Client: The target is a DUF1801 domain-containing protein from Spirosoma: MTVDDYINQQPADLQRILRWLRKIIVSSDPSIREKIAWQIPVFTFRQVNVMYLNVVRGRRGLPPDVIIELAFMAGHHLPDELGMLMSAGRKQVRSLPIRGVDDPEADIVRTYIQEALLLIENRHGE

The starting nanobody, numbered sequentially, is: QVQLVESGGGSVQAGGSLRLSCAASGNTYSILEMGWFRQGPGKEREGVASIFTIIGRTYYTDSVKGRFTISQDNAKNTIYLQMNSLKPEDTAMYFCAGLVSDPGSDDDKDEFRYWGRGTQVTVSS

The two are predicted to dock like this:
Amino acid sequence: MTVDDYINQQPADLQRILRWLRKIIVSSDPSIREKIAWQIPVFTFRQVNVMYLNVVRGRRGLPPDVIIELAFMAGHHLPDELGMLMSAGRKQVRSLPIRGVDDPEADIVRTYIQEALLLIENRHGE
Amino acid sequence: QVQLVESGGGSVQAGGSLRLSCAASGNTYSILEMGWFRQGPGKEREGVASIFTIIGRTYYTDSVKGRFTISQDNAKNTIYLQMNSLKPEDTAMYFCAGLVSDPGSDDDKDEFRYWGRGTQVTVSS
Repeated sequence: MTVDDYINQQPADLQRILRWLRKIIVSSDPSIREKIAWQIPVFTFRQVNVMYLNVVRGRRGLPPDVIIELAFMAGHHLPDELGMLMSAGRKQVRSLPIRGVDDPEADIVRTYIQEALLLIENRHGE
Repeated sequence: QVQLVESGGGSVQAGGSLRLSCAASGNTYSILEMGWFRQGPGKEREGVASIFTIIGRTYYTDSVKGRFTISQDNAKNTIYLQMNSLKPEDTAMYFCAGLVSDPGSDDDKDEFRYWGRGTQVTVSS
């Protein structure tokens, strides 16, 4: 199954949000690659899993208006001056909650993505 | 599922060195952190050293700083613990553990979920 296949299987409102997010992610660096893992879209940079998209609408313990999470796998290391990342009880993963197209604004999404890529570029011991 | 297999334990005299290895297999892409824990006789299990596998940052408990070094070989999905200047108080069963993410689950949280069976380290005076 491809990321295209995953997105095409979603309801129309989710397809619009997922395509918007996917475009921001893959346009952030030409080395980003996409795959399906955990039955969801996962994005790699320099052979390392960096972030994933997960549909969380209706998930217990989350605000009901959060539709999708853009999750950062080393997210606890990310700067979060805007205070927008959620842990949801996770030790290391942090997620940017997505409520719709351009919510949060694309520039905010892009900023968190770029910080995540910098973590990988500057990783210790490599 | 992730499987962890430790090796490299044994008996040494105080001041000696040992190198532990822990090989991970299975869904290794879900691993966010790997680490070494130990449990000495009559003691609670304690963290020794860990590495955040994505960014390579390391942590050590105070009693091993400067003596132990954790490292990783991502191509082999393996971490190592180089233990130098060993002391009798380092005697313990050493366990490898993996902290994993499971976003496909409705109750997703990342925690040390997978554990090896342990390898014994004995340091004699």

Consultant: All structures and binding effects here are computed predictions, not experimental measurements.

Client: Which binds more tightly, the starting design or a candidate with Y29D, S105N and D110V?

Consultant: The starting design, by prediction. Its Tyr29 in CDR1 rests against target Ala37 and Trp38. In CDR3, its Asp110 hydrogen-bonds to the backbone of target Lys91 and Gln92, while its Ser105 only grazes target Arg59. The candidate has no reliable pose, and no single substitution can be blamed.

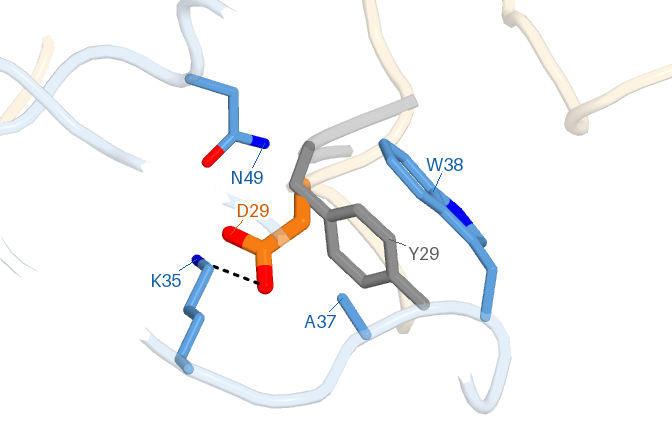
Y29D beside target Lys35, Ala37, Trp38 and Asn49, with the old side chain gray, the new orange and target residues blue. In every panel, a dashed line is a polar contact in that particular model; the discussion ignores those that don't recur across predictions.

Client: How does a candidate with I55Y and K109N bind?

Consultant: More weakly than the start, as modelled. Binder Ile55 in CDR2 touches target His77 and shares a backbone hydrogen bond with target His124; binder Lys109 has no steady partner. Tyrosine might be too bulky, but the candidate cannot be placed confidently enough to tell.

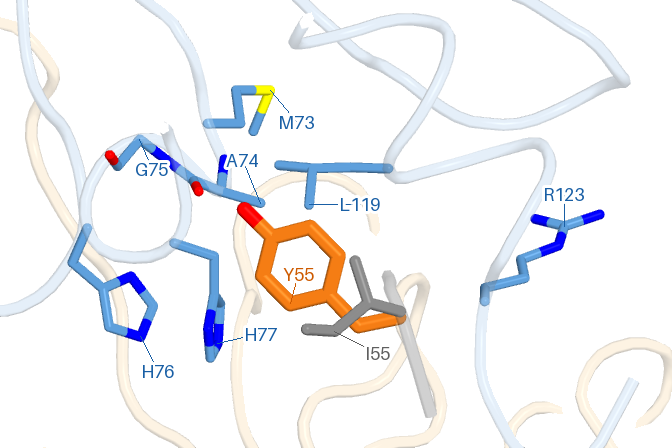
I55Y laid onto the earlier pose, near target Ala74, His77, Leu119 and Arg123.

Client: Does I54H make a better or a worse binder?

Consultant: A worse one, by prediction. Binder Ile54 nestles against target Val48 and Met73. Polar histidine plausibly suits that greasy patch poorly, though its placement is uncertain.

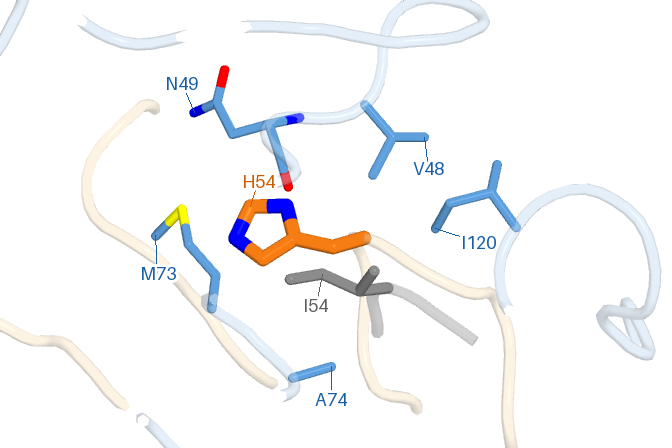
I54H near target Val48, Met73 and Ala74.

Client: Can I order E33Q, F52T and R57K together without losing binding?

Consultant: No, binding is expected to drop. Binder Glu33 forms a salt bridge with target Lys91, binder Phe52 lies against target His76, His77 and Gln92, and binder Arg57 also meets that His77. Removing the charge or the ring could matter, but no dependable pose shows which.

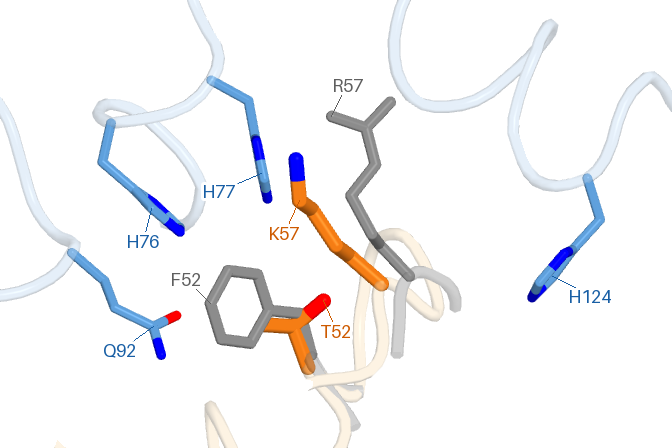
F52T and R57K near target His76, His77, Gln92 and His124.

Client: Compare S30G plus S101Y with the start. Which binds more tightly?

Consultant: The candidate, by a large predicted margin, so it becomes the working design. Binder Ser101 hardly reaches the target, whereas Tyr101 packs against target Tyr52, Met73, Arg90 and Val93, hydrogen-bonding to Tyr52 and Arg90. Binder Gly30 gives up most of serine's contact with target Trp38. A ring with a polar tip seems well matched to this mixed surface, although neither substitution is tested alone.

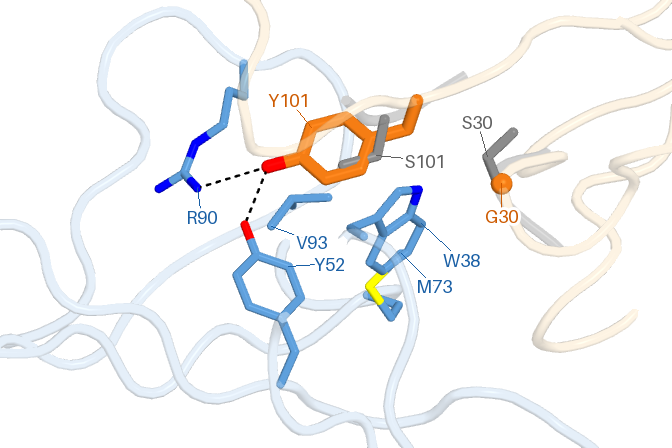
S101Y and S30G with target Trp38, Tyr52, Met73, Arg90 and Val93.

Client: Describe how Y29D alone compares with the working design.

Consultant: It is predicted to bind more tightly, and it carries forward. Binder Asp29 keeps tyrosine's contacts with target Ala37, Trp38 and Asn49, adding a salt bridge to target Lys35 and another hydrogen bond to Asn49. Binder framework residue Asn74 also gains contact with target Val48. Charge pairing probably helps. The first candidate's loss may therefore reflect its other substitutions or its different background.

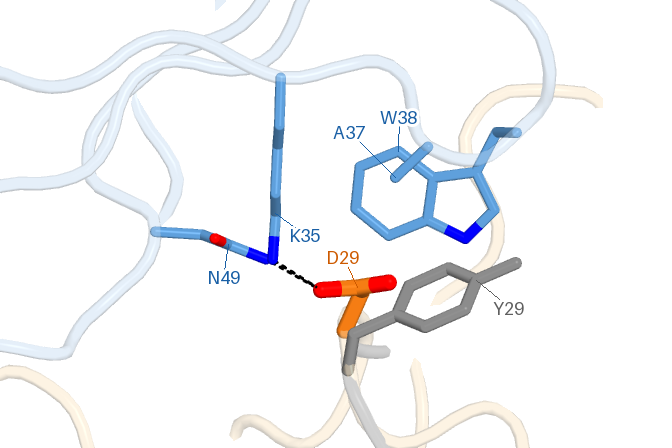
Y29D with target Lys35, Ala37, Trp38 and Asn49.

Client: Is the binder better or worse with I55P and R57M?

Consultant: Far worse, in the predictions. Binder Pro55 retains contact with target His77 and the backbone bond to target His124, and binder Met57 engages His77 more than arginine does. Elsewhere, despite some new hydrogen bonds, binder Asp29, Ile54 and Asn74 lose their packing against target Ala37, Met73 and Val48, respectively. That suggests a wider disturbance of the fit.

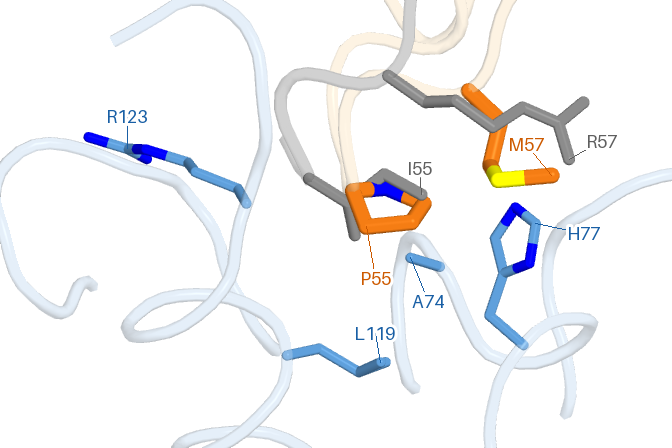
I55P and R57M near target Ala74, His77, Leu119 and Arg123.

Client: Can I order G30D without worrying about binding?

Consultant: No, predicted binding falls. Binder Asp30 hydrogen-bonds to target Trp38, which glycine only brushes, and other contacts appear. However, binder Asp29 loses its backbone bond to target Asn49, and binder Leu32 leaves target Gln92. Glycine may permit a loop shape that serves its neighbours.

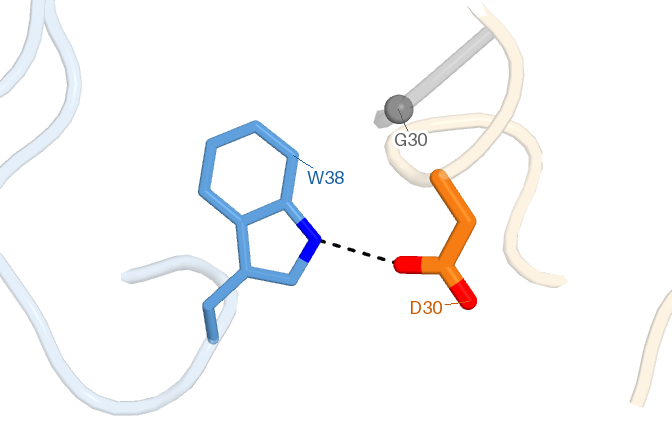
G30D beside target Trp38.

Client: Which binds more tightly, I55P alone or the working design?

Consultant: The working design, as computed. Proline still touches target His77, but here the backbone bond to target His124 disappears, and binder Ile54 trades target Met73 for Leu119. Both proline candidates lose that Met73 contact, so the rigid ring may displace its neighbour.

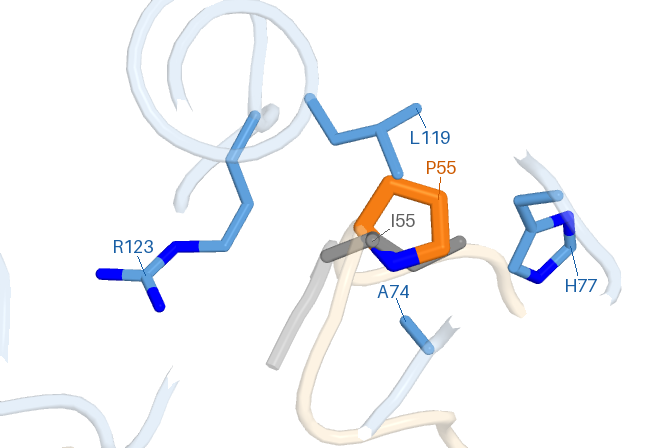
I55P near target Ala74, His77, Leu119 and Arg123.

Client: How does E33S with G56T compare?

Consultant: Its modelled binding is weaker. Binder residue 33 only skims target Gln92, before and after. Binder Thr56 leans on target Arg123, which glycine scarcely reaches. Binder Ile54 loses target Ala74, while binder Phe52 gains it along with target His76. These contacts do not clearly explain the decline.

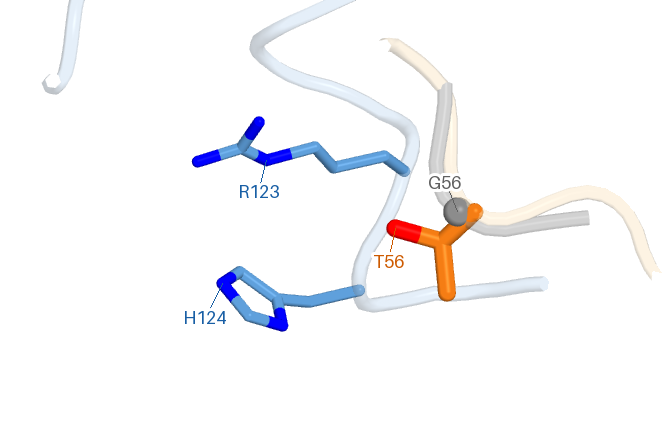
G56T beside target Arg123 and His124.

Client: Do D102V, D110S and R113Q make a better or a worse binder?

Consultant: A better one, by prediction, and all three join the working design. Before and after, binder residue 102 grazes target Trp38, binder residue 110 rests on target Lys91, and binder residue 113 has no stable contact. Three charged side chains go, but the contacts neither explain the gain nor single out a substitution.

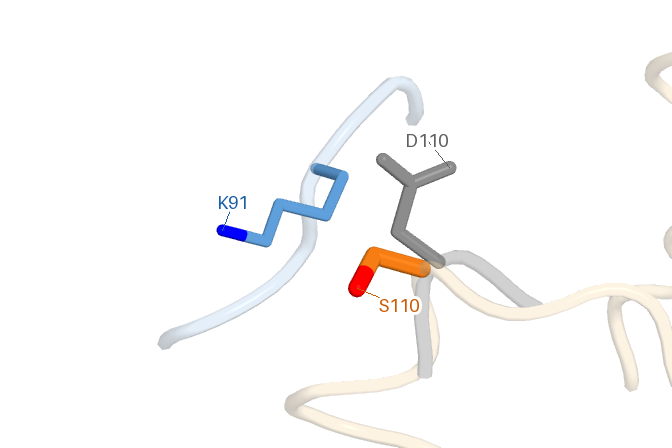
D110S beside target Lys91.

Client: Can I order L32Q, I54T and I55L without sacrificing binding?

Consultant: No, it is expected to weaken. Binder Leu55 keeps isoleucine's contacts and adds target Ala74, Leu119, Ile120 and Arg123. But binder Gln32 and Thr54 both lose target Met73, and binder Asn74 loses its hydrogen bond to target Arg123. Giving up hydrophobic cover on the methionine plausibly outweighs leucine's wider reach.

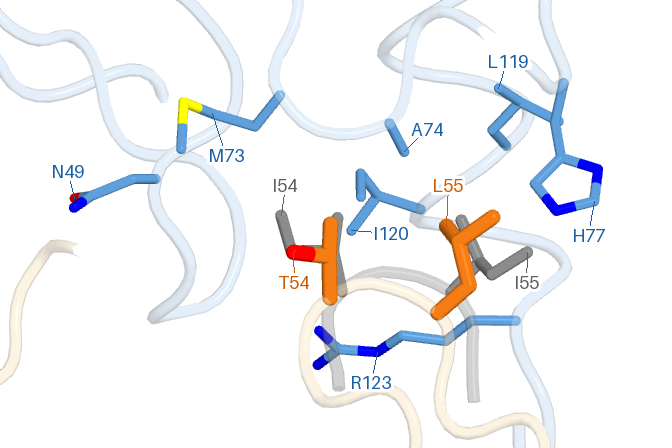
I55L and I54T among target Met73, Ala74, His77, Leu119, Ile120 and Arg123.

Client: Compare D29S plus G30S with the working design. Which holds more tightly?

Consultant: The working design is predicted to. Binder Ser29 loses aspartate's salt bridge to target Lys35 and its packing on target Ala37 and Trp38, keeping only faint contact with target Asn49. New bonds from binder Ser30 to target Trp38, and from binder Glu33 to target Lys91 and Gln92, apparently do not compensate.

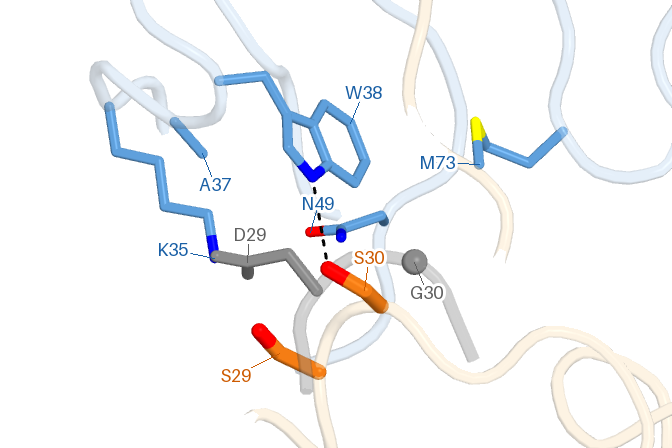
D29S and G30S near target Lys35, Ala37, Trp38 and Asn49.

Client: Describe how the D29Q candidate binds.

Consultant: More weakly than the working design, as modelled. Binder Gln29 preserves the packing and the bonds to target Asn49, but offers target Lys35 a neutral hydrogen bond in place of a salt bridge. This suggests that the negative charge itself matters.

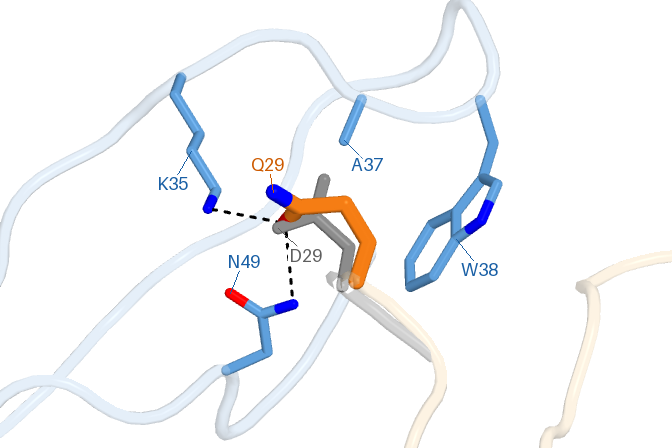
D29Q with target Lys35, Ala37, Trp38 and Asn49.

Client: Is a candidate with F52L, P103M and S110V better or worse?

Consultant: Far worse, by prediction. In the working design, Phe52 meets target Gln92, Pro103 sits against target Trp38, Ile40 and Tyr52, and Ser110 touches target Lys91. Proline may both brace CDR3 and fit that largely aromatic patch, but with three substitutions and no trustworthy pose, the cause stays open.

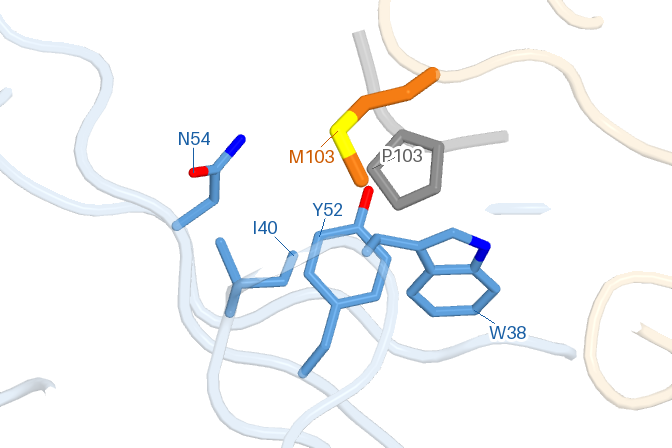
P103M laid onto the earlier pose, near target Trp38, Ile40, Tyr52 and Asn54.

Client: Which design is best overall?

Consultant: The one carrying Y29D, S30G, S101Y, D102V, D110S and R113Q. It has a confidently modelled interface and is predicted to bind far better than the start: QVQLVESGGGSVQAGGSLRLSCAASGNTDGILEMGWFRQGPGKEREGVASIFTIIGRTYYTDSVKGRFTISQDNAKNTIYLQMNSLKPEDTAMYFCAGLVYVPGSDDDKSEFQYWGRGTQVTVSS

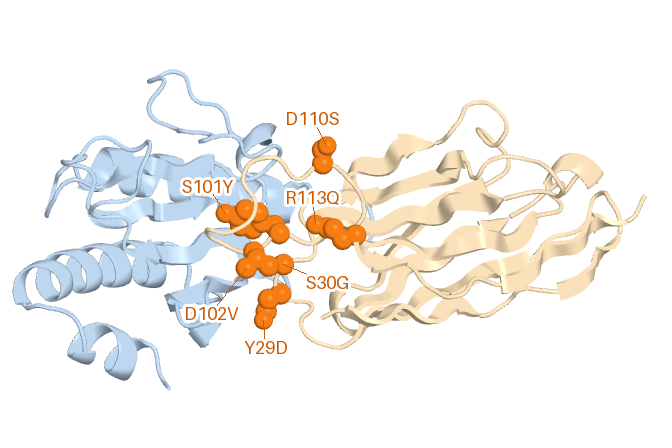
The final complex, with the target pale blue, the binder pale orange and side chains that differ from the start as orange spheres.

Client: What does this target want from a binder?

Consultant: In CDR1, the predictions favor aspartate at 29, paired with target Lys35, followed by glycine at 30. In CDR3, they favor tyrosine at 101, packing and hydrogen-bonding against target Tyr52 and Arg90, and, as a group, uncharged Val102, Ser110 and Gln113.

They also favor keeping the binder's hydrophobic Leu32 and Ile54 on target Met73, and its Ile55 against target His77 with a backbone bond to target His124. Binder Phe52, Arg57 and Pro103 look worth retaining, though they change only in combinations.

They disfavor neutral side chains at binder position 29, polar ones at 54 and proline at 55. Extra contacts elsewhere are no guarantee of better predicted binding when the hold on target Lys35, Asn49 or Met73 loosens.